# Designing an antibody Fv against a Bacteroidota ACB domain-containing protein

The starting design is an antibody Fv, with heavy (HC) and light (LC) variable domains, modelled against an ACB domain-containing protein from Bacteroidota. All structures here are computed, and every change in binding is a prediction rather than a measurement.

Target sequence: MDKKVLHKEFEDAFRRVSNSSQEFPPDVLLQFYALYKQATQKNTFSHNEGEHELVSAFKINALLQVKGMTEDEAMEAYVEAAKKYL

Starting design: VH: EVQLLESGGGLVQPGGSLRLSCAASGFTFGRDLMSWVRQAPGKGLEWVSSIITLDGDAYYADSVKGRFTISRDNSKNTLYLQMNSLRAEDTAVYYCARKQFLGVGAESNGLVWGQGTTVTVSS VL: QAVLTQPASLSASPGASASLTCTLRSGVSVGDFSIYWYQQKPGSPPQYLLRYDSDSYKQQGSGVPSRFSGSKDASANAGILLISGLQSEDEADYYCMIQHWETAVFGGGTKLTVL

In silico complex, binder last:
């Protein structure tokens, strides 16, 4: 697959998910978040000031579940998740 | 109803510092892209900085990188902008703005704006 | 080169239509972005009007009258805000915006005068 086509499909999917009026279940939201961070090489773990510790653990766990993906694999997975949940 | 209320603006000399706050109500931080957008007197809108409230990742316009720091405290539902090394061209009304991020069921796709707080950088 | 270019001013008569343009710089295709529109009256913050990406992917802001609509002119590489049935309260500054990932870019704004 042409990388330019994949990147465009990912950008379109991100735009549609970001602007969706759907209330995704928390696990789906975290899946989109983790795939987005992996796809854009923005995987960082941070302690959020004032955030409940349990919410931070779920965020970190979501990042770990996708950590082994390449950027392109994460983009493909994001596009497929968008097709499934939108 | 989403409401955003900025505070902390004022008059400051060049080279000085100021910290802006934005108190949010009608939603809880964690699923948002929160932003600061400024408007110099008689001028247009300029995006300054954004933060993903879920993880705290921050993004800056080139004009403010290294001088401004955006942050948030999800437990207080409050957004901040620390402004250092202020310059005359930083003089503006500073707006807090919210956009939904990752499909968080809000009615609006566009920015929801606060009332603004005025920063004046002058000798 | 500014990413988004808007004419500085536009005048139109009550009851007429105004077509406000937001032109993207060469190398940035209007087809790749949703175009967001905001209205700002003197002394007030901007207010969200609408977003247009395509006829099947658009959104009217809450409480925004249907006489406000968006479109794109691909040949001009521009987003368009159409205001029909102009009323005196439509006199305001209008800004376009695109969102690229976590960042936003605004046009310079158009001052609409209703004469």
């Amino acid at each position: 697959m042409d990388k330019k086509v994949l990147h465009k499909e990912f950008e379109d999917a991100f735009r549609r998910v970001s602007n969706s009026s759907q209330e995704f279940p928390p696990d789906v939201l975290l899946q989109f978040y983790a795939l987005y961070k992996q796809a854009t090489q923005k995987n960082t773990f941070s302690h959020n000031e004032g955030e409940h510790e349990l919410v931070s653990a779920f965020k970190i766990n979501a990042l770990l579940q996708v950590k082994g993906m390449t950027e392109d694999e994460a983009m493909e997975a994001y596009v497929e998740a968008a097709k499934k949940y939108l | 109803e989403v409401q955003l209320l900025e505070s902390g603006g004022g008059l400051v000399q060049p080279g000085g510092s100021l910290r802006l706050s934005c108190a949010a109500s009608g939603f809880t931080f964690g699923r948002d892209l929160m932003s600061w957008v400024r408007q110099a007197p008689g001028k247009g809108l300029e995006w300054v900085s954004s933060i993903i409230t879920l993880d705290g990742d921050a993004y800056y316009a080139d004009s403010v990188k290294g001088r401004f720091t955006i942050s948030r405290d999800n437990s207080k539902n409050t957004l901040y902008l620390q402004m250092n090394s202020l310059r005359a061209e930083d003089t503006a009304v500073y707006y807090c703005a919210r956009k939904q991020f990752l499909g968080v069921g809000a009615e609006s796709n566009g920015l929801v704006w606060g009332q603004g707080t005025t920063v004046t950088v002058s000798s | 080169q500014a990413v988004l270019t808007q004419p500085a001013s536009l005048s139109a008569s009550p009851g007429a239509s105004a077509s406000l343009t937001c032109t993207l710089r060469s190398g940035v295709s209007v087809g790749d972005f949703s175009i967001y529109w905001y209205q700002q009256k003197p002394g007030s913050p901007p207010q969200y009007l609408l977003r247009y990406d395509s006829d099947s992917y658009k959104q009217q802001g809450s409480g925004v009258p249907s006489r406000f609509s968006g479109s794109k002119d691909a040949s001009a590489n521009a987003g368009i805000l159409l205001i029909s049935g102009l009323q005196s309260e439509d006199e305001a500054d209008y800004y376009c915006m695109i969102q690229h990932w976590e960042t936003a870019v605004f046009g310079g704004g158009t001052k609409l005068t209703v004469l």

Binder residues carry HC or LC and are numbered sequentially along each chain. Residues without a chain label belong to the target.

In the starting model, CDR-H3 lies against the hydrophobic side chains of Phe14, Leu29, Tyr33 and Tyr36 and hydrogen-bonds to the target backbone between Val17 and Gln22. CDR-H2 meets Tyr33 and Lys37, while CDR-H1 reaches Leu29. The light chain covers the stretch from Lys8 to Asn19, with CDR-L3 extending to Tyr36 and Lys42.

Each trial makes one mutation in the template, meaning the best design so far, and is compared with it.

## 1. LC D53W

Here's the deal with the LC D53W variant: it is predicted to bind far worse. In the template, LC Asp53 in CDR-L2 forms a salt bridge with Arg15. Tryptophan removes the negative charge and puts a bulky ring in its place. The variant has no reliable modelled position on the target, so blaming the lost charge pair is an inference. The template stays.

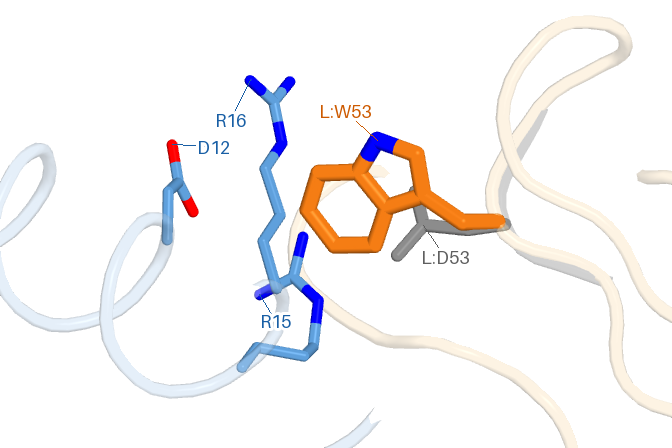
LC D53W laid onto the template's pose near Asp12, Arg15 and Arg16, with the old side chain gray, the new one orange and target residues blue. Here and below, any dashes link polar atoms that lie close in one sampled model; only those that persist from model to model count as bonds in the text.

## 2. HC D57E

In a word, the prediction for HC D57E is worse, and by a wide margin. HC Asp57 in CDR-H2 makes a salt bridge with Lys37 and a hydrogen bond to Thr44. Glutamate keeps the charge but carries it one methylene farther out. No trustworthy complex emerges, which suggests that the reach of this carboxylate matters. The aspartate is kept.

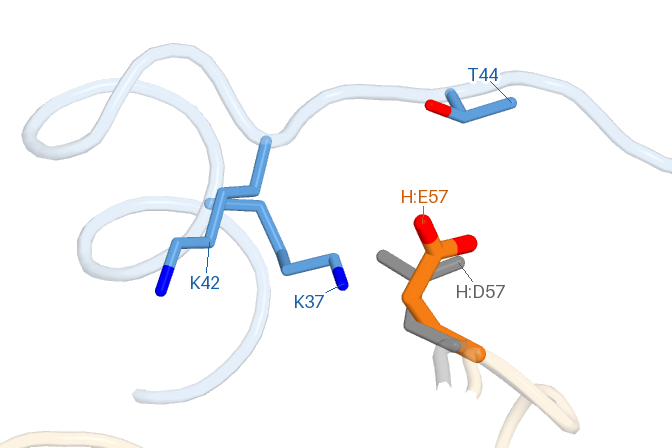
HC D57E beside target residues Lys37, Lys42 and Thr44.

## 3. LC W101Y

The binder is altered by LC W101Y, and its predicted grip on the target tightens. LC Trp101 in CDR-L3 rests against Phe10, Glu11, Phe14 and Tyr36. Tyrosine keeps all of these partners, adds Thr40 and hydrogen-bonds to Glu11. A ring tipped with a hydroxyl plausibly suits this aromatic patch with its polar rim.

Elsewhere, LC Tyr57 gains a hydrogen bond to Asn19. Lys59 loses its packing with HC Asp55, but is also no longer close to the like charge of HC Arg72. This variant becomes the template.

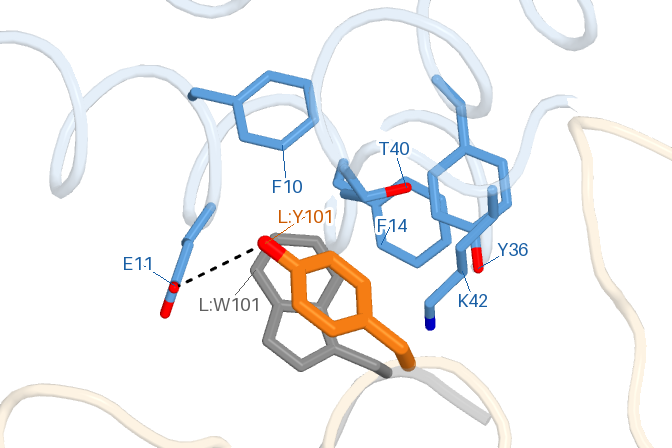
LC W101Y among target residues Phe10, Glu11, Phe14, Tyr36 and Thr40.

## 4. HC G103W

For HC G103W, the computed call is far worse. HC Gly103 in CDR-H3 only grazes Val17, Ser18, Gln22 and Phe24. Light contact need not mean spare room, since glycine lets a loop approach closely and adopt backbone angles that other residues resist. The tryptophan variant cannot be placed with confidence, perhaps because its ring crowds the target or distorts the loop. Glycine stays.

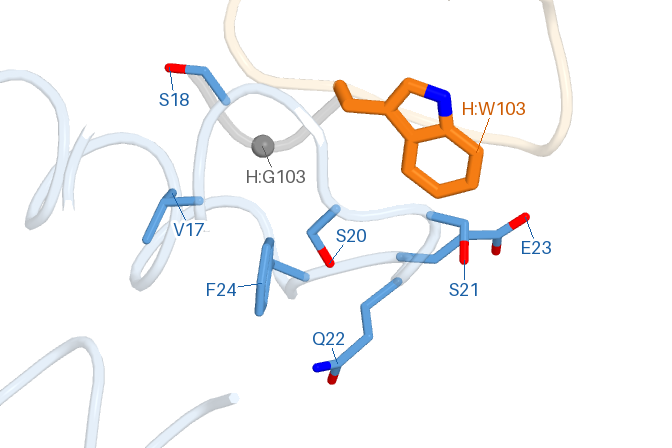
HC G103W with target residues Val17, Ser18, Gln22 and Phe24.

## 5. HC F101S

The predicted binding outcome for HC F101S, relative to the template, is a large loss. HC Phe101 in CDR-H3 sits against Phe14 and Tyr36, rings that LC Tyr101 also touches. The serine variant gives no dependable structure to inspect, but so small and polar a side chain would probably leave a gap in this aromatic cluster. The mutation is dropped.

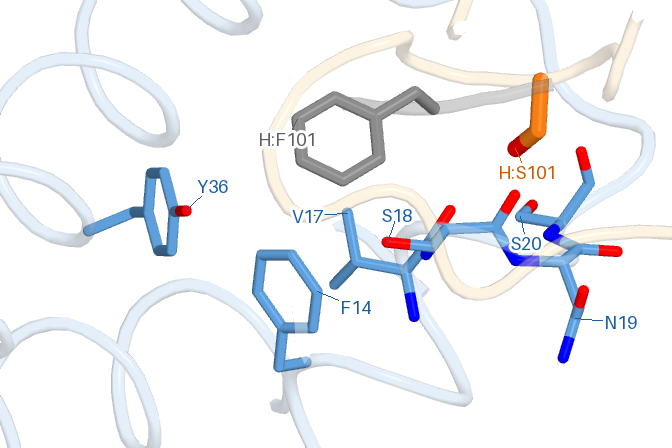
HC F101S laid onto the template's pose, near target residues Phe14, Val17, Ser18 and Tyr36.

## 6. HC F101I

The story with HC F101I is that it is expected to bind far worse. Isoleucine offers Phe14 and Tyr36 a hydrophobic partner, but it is shorter than phenylalanine, branches near the backbone and has no flat face. Its binding mode is unresolved. Taken with the serine result, this suggests that the site needs the ring's size and shape as well as its hydrophobicity. HC Phe101 remains.

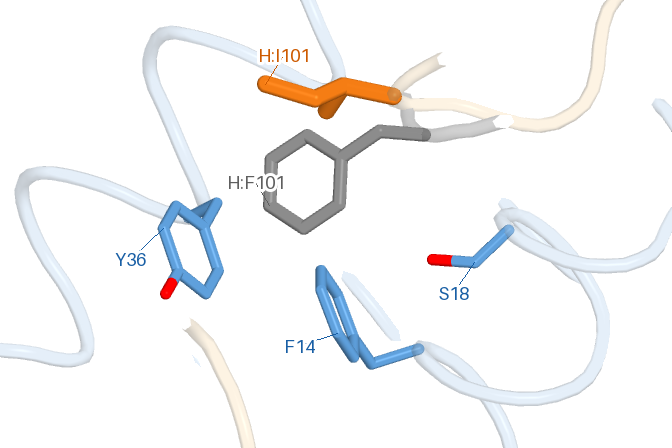
HC F101I next to target residues Phe14, Ser18 and Tyr36.

## 7. HC D55A

Summed up briefly, predicted binding for HC D55A is much worse. HC Asp55 in CDR-H2 leans on Tyr33, forms a salt bridge with Lys37 and hydrogen-bonds through its backbone to Ser46. Alanine could in principle keep the backbone bond, but it cannot pair with lysine. With no credible model of the new complex, the missing carboxylate is the likely explanation. The template is unchanged.

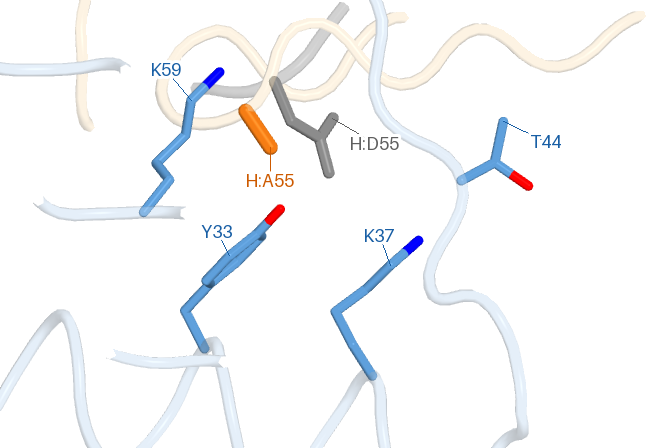
HC D55A with target residues Tyr33, Lys37, Thr44 and Lys59.

## 8. HC G103L

The mutation HC G103L greatly loosens the binder's modelled grip. Leucine is smaller and more flexible than tryptophan, yet it too leaves the Fv without a convincing placement. Both results fit the idea that CDR-H3 needs glycine's small size or backbone freedom where it passes Val17 and Phe24, although small replacements are untested. HC Gly103 is retained.

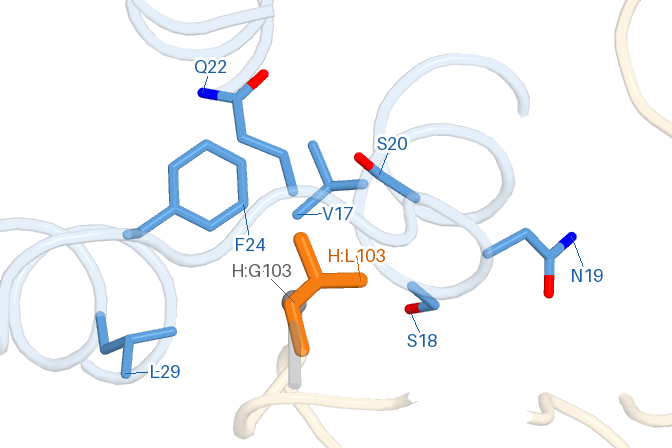
HC G103L near target residues Val17, Ser18, Gln22, Phe24 and Leu29.

## 9. LC D53P

The call on LC D53P is far worse predicted binding. Proline gives up the salt bridge to Arg15 and constrains the CDR-L2 backbone, and the resulting complex is too uncertain to read. Proline and tryptophan differ greatly in shape, so the simplest shared explanation is loss of the negative charge. LC Asp53 stays.

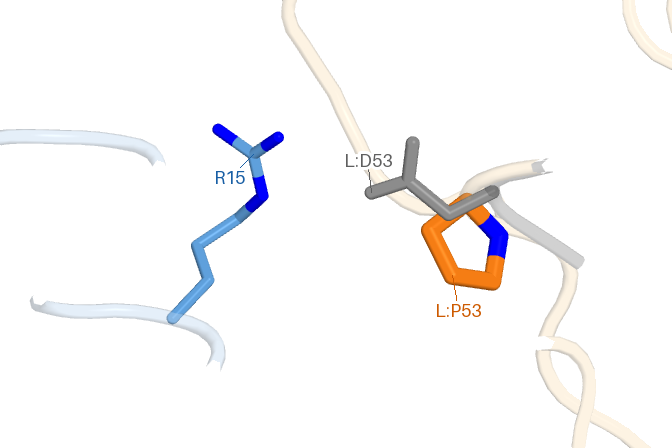
LC D53P laid onto the template's pose beside target residue Arg15.

## 10. LC Y101Q

Against the template, the computed outcome for LC Y101Q is a heavy loss. LC Tyr101 contacts Phe10, Phe14, Tyr36 and Thr40, and both touches and hydrogen-bonds to Glu11. Glutamine can also donate hydrogen bonds, but the variant finds no reliable fit. Since tryptophan and tyrosine both support a modelled interface, the aromatic surface is probably the main requirement. Tyrosine is kept.

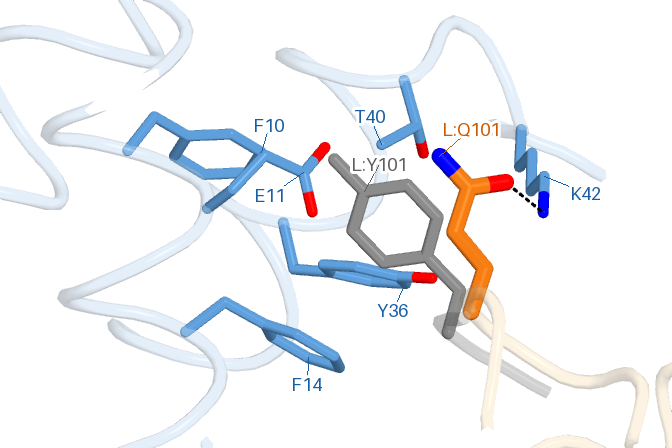
LC Y101Q among target residues Phe10, Glu11, Phe14, Tyr36 and Thr40.

## 11. HC R31L

Here's how the HC R31L variant fares: it is predicted to bind better. In the template, HC Arg31 in CDR-H1 forms a salt bridge with Glu23 and touches Leu29. Leucine gives up the bridge and nestles against both Leu29 and Tyr33.

HC Ile52 and HC Phe101 now also meet Tyr33, and the HC Phe101 backbone bonds to Ser18. Meanwhile, LC Tyr57 loses its hydrogen bonds to Asn19 and to the backbone of Arg15 and Arg16. Fuller packing around Tyr33 appears to outweigh these polar losses. The mutation is carried forward.

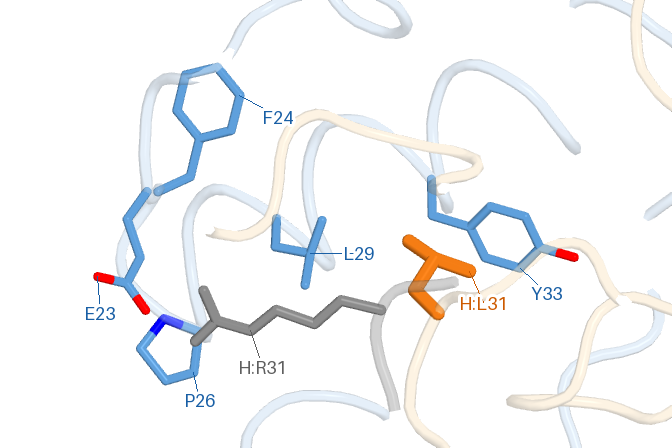
HC R31L with target residues Glu23, Phe24, Pro26, Leu29 and Tyr33.

## 12. LC S34D

One word for the predicted effect of LC S34D is better. LC Ser34 in CDR-L1 hydrogen-bonds to Asn19. Aspartate preserves that bond and adds a salt bridge to Arg15, which LC Asp53 already engages. Arginine's broad guanidinium group can serve more than one carboxylate, which may explain the gain.

In CDR-H3, HC Gln100 gains a hydrogen bond to the Ser18 backbone, and HC Gly103 gains a backbone-to-backbone bond with Phe24. This variant is the new template.

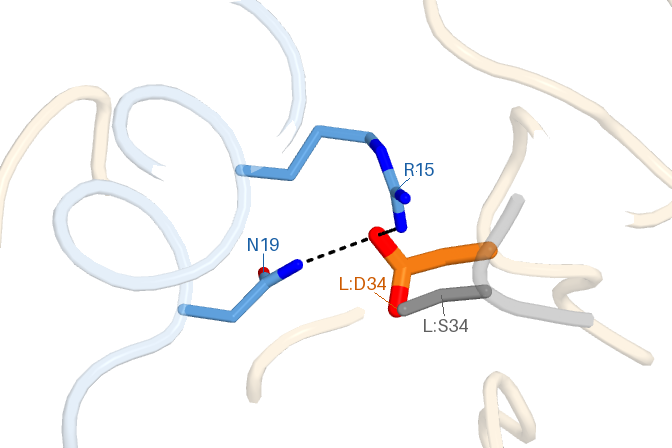
LC S34D beside target residues Arg15 and Asn19.

## 13. LC Y57H

With LC Y57H, the binder's predicted grip stays about as it was. LC Tyr57 in CDR-L2 lies against Arg16. Histidine keeps that contact and adds a hydrogen bond to the same arginine, while HC Tyr59 loses its contact with Lys42. The changes may cancel, or the new bond may be worth little more than the bonds to water that it replaces. The template keeps tyrosine.

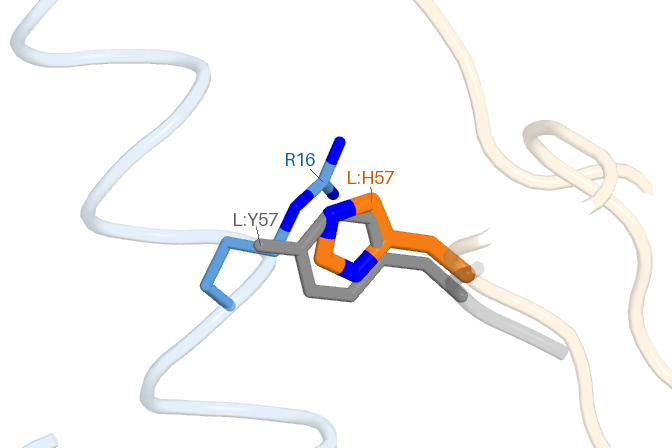
LC Y57H next to target residue Arg16.

## 14. HC L31F

For HC L31F, the modelled call is no real difference. HC Leu31 touches Leu29 and Tyr33, whereas phenylalanine touches Leu29 and Leu30. HC Ile52 and HC Phe101 also lose contact with Tyr33, as does LC Tyr101 with Thr40. The larger side chain seems to redistribute the packing without improving it, and leucine stays.

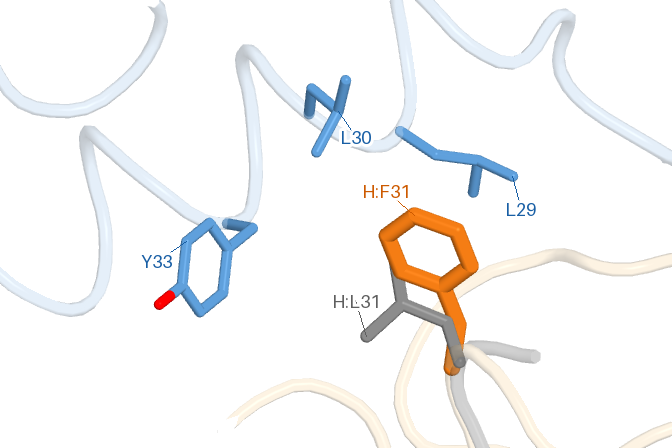
HC L31F with target residues Leu29, Leu30 and Tyr33.

## 15. HC L102K

The expected binding outcome for HC L102K, compared with the template, is a loss. HC Leu102 in CDR-H3 fits among Val17, Leu29, Phe32 and Tyr33. Lysine touches Val17, Phe24 and Leu29 and hydrogen-bonds to the Val17 backbone, but leaves Phe32 and Tyr33.

HC Lys99 gains a bond to Asn19, while HC Gln100 loses its bonds to the Ser18 and Ser20 backbone and HC Phe101 its bond to Ser18. Placing a charge in this hydrophobic site probably costs more than the new bonds repay. Leucine is retained.

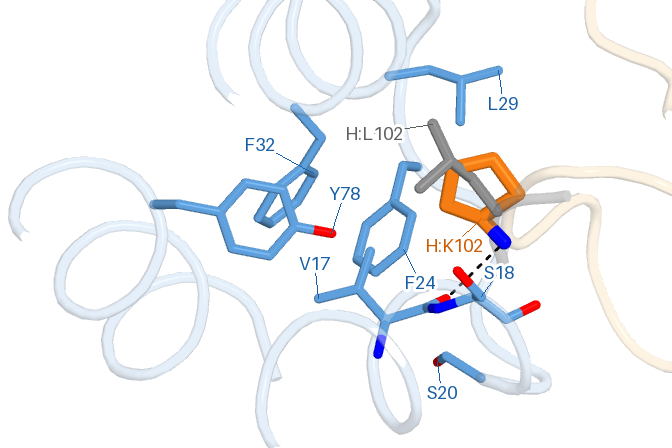
HC L102K among target residues Val17, Phe24, Leu29, Phe32 and Tyr78.

## 16. HC Q100P

The upshot for HC Q100P is that it is predicted to bind about the same. HC Gln100 in CDR-H3 hydrogen-bonds to the backbone of Ser18 and Ser20, whereas proline merely brushes Ser18. HC Leu102 picks up contacts with Phe14 and Tyr36 and a backbone bond to Ser18. HC Phe101 loses its own bond to Ser18 and, along with HC Ile52, its contact with Tyr33. A small rearrangement of the loop may offset the losses. The mutation is not carried forward.

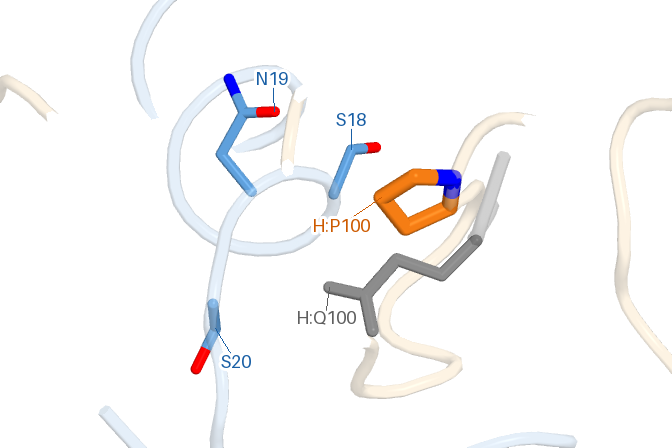
HC Q100P near target residues Ser18, Asn19 and Ser20.

## The final design

The best design overall is the template from trial 12, carrying LC W101Y, HC R31L and LC S34D. It is predicted to bind far better than the start, and its interface is modelled with confidence.

Final sequence: VH: EVQLLESGGGLVQPGGSLRLSCAASGFTFGLDLMSWVRQAPGKGLEWVSSIITLDGDAYYADSVKGRFTISRDNSKNTLYLQMNSLRAEDTAVYYCARKQFLGVGAESNGLVWGQGTTVTVSS VL: QAVLTQPASLSASPGASASLTCTLRSGVSVGDFDIYWYQQKPGSPPQYLLRYDSDSYKQQGSGVPSRFSGSKDASANAGILLISGLQSEDEADYYCMIQHYETAVFGGGTKLTVL

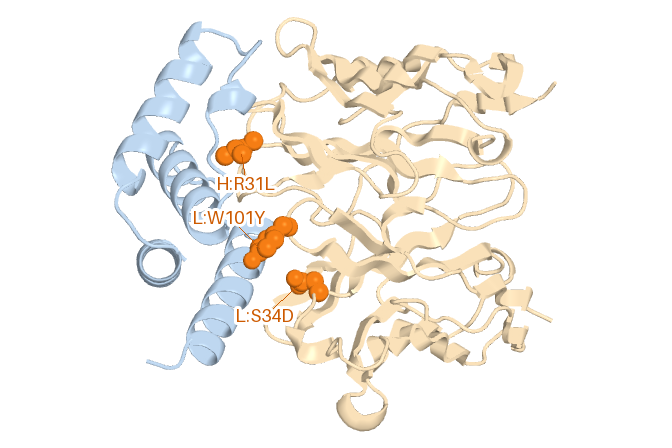
The whole final complex, with the target pale blue, the binder pale orange and the side chains changed by LC W101Y, HC R31L and LC S34D as orange spheres.

## What this target wants from a binder

The predictions favor aromatic rings against Phe14 and Tyr36, supplied by HC Phe101 and LC Tyr101, whose hydrogen bond to Glu11 may give it the edge over tryptophan. Around Leu29 and Tyr33 they favor nonpolar side chains: leucine at HC 102, and leucine or phenylalanine at HC 31.

Around this core, they favor aspartates facing the target's positive charges, with HC Asp55 and HC Asp57 at Lys37, and LC Asp34 and LC Asp53 at Arg15. LC 57 and HC 100 are more forgiving, accepting histidine and proline respectively with little predicted change.

The changes to avoid, on these predictions, are adding bulk at HC Gly103, removing the ring at position 101 of either chain, putting lysine at HC 102, stripping the charge from LC Asp53 or HC Asp55, and lengthening HC Asp57 even to glutamate.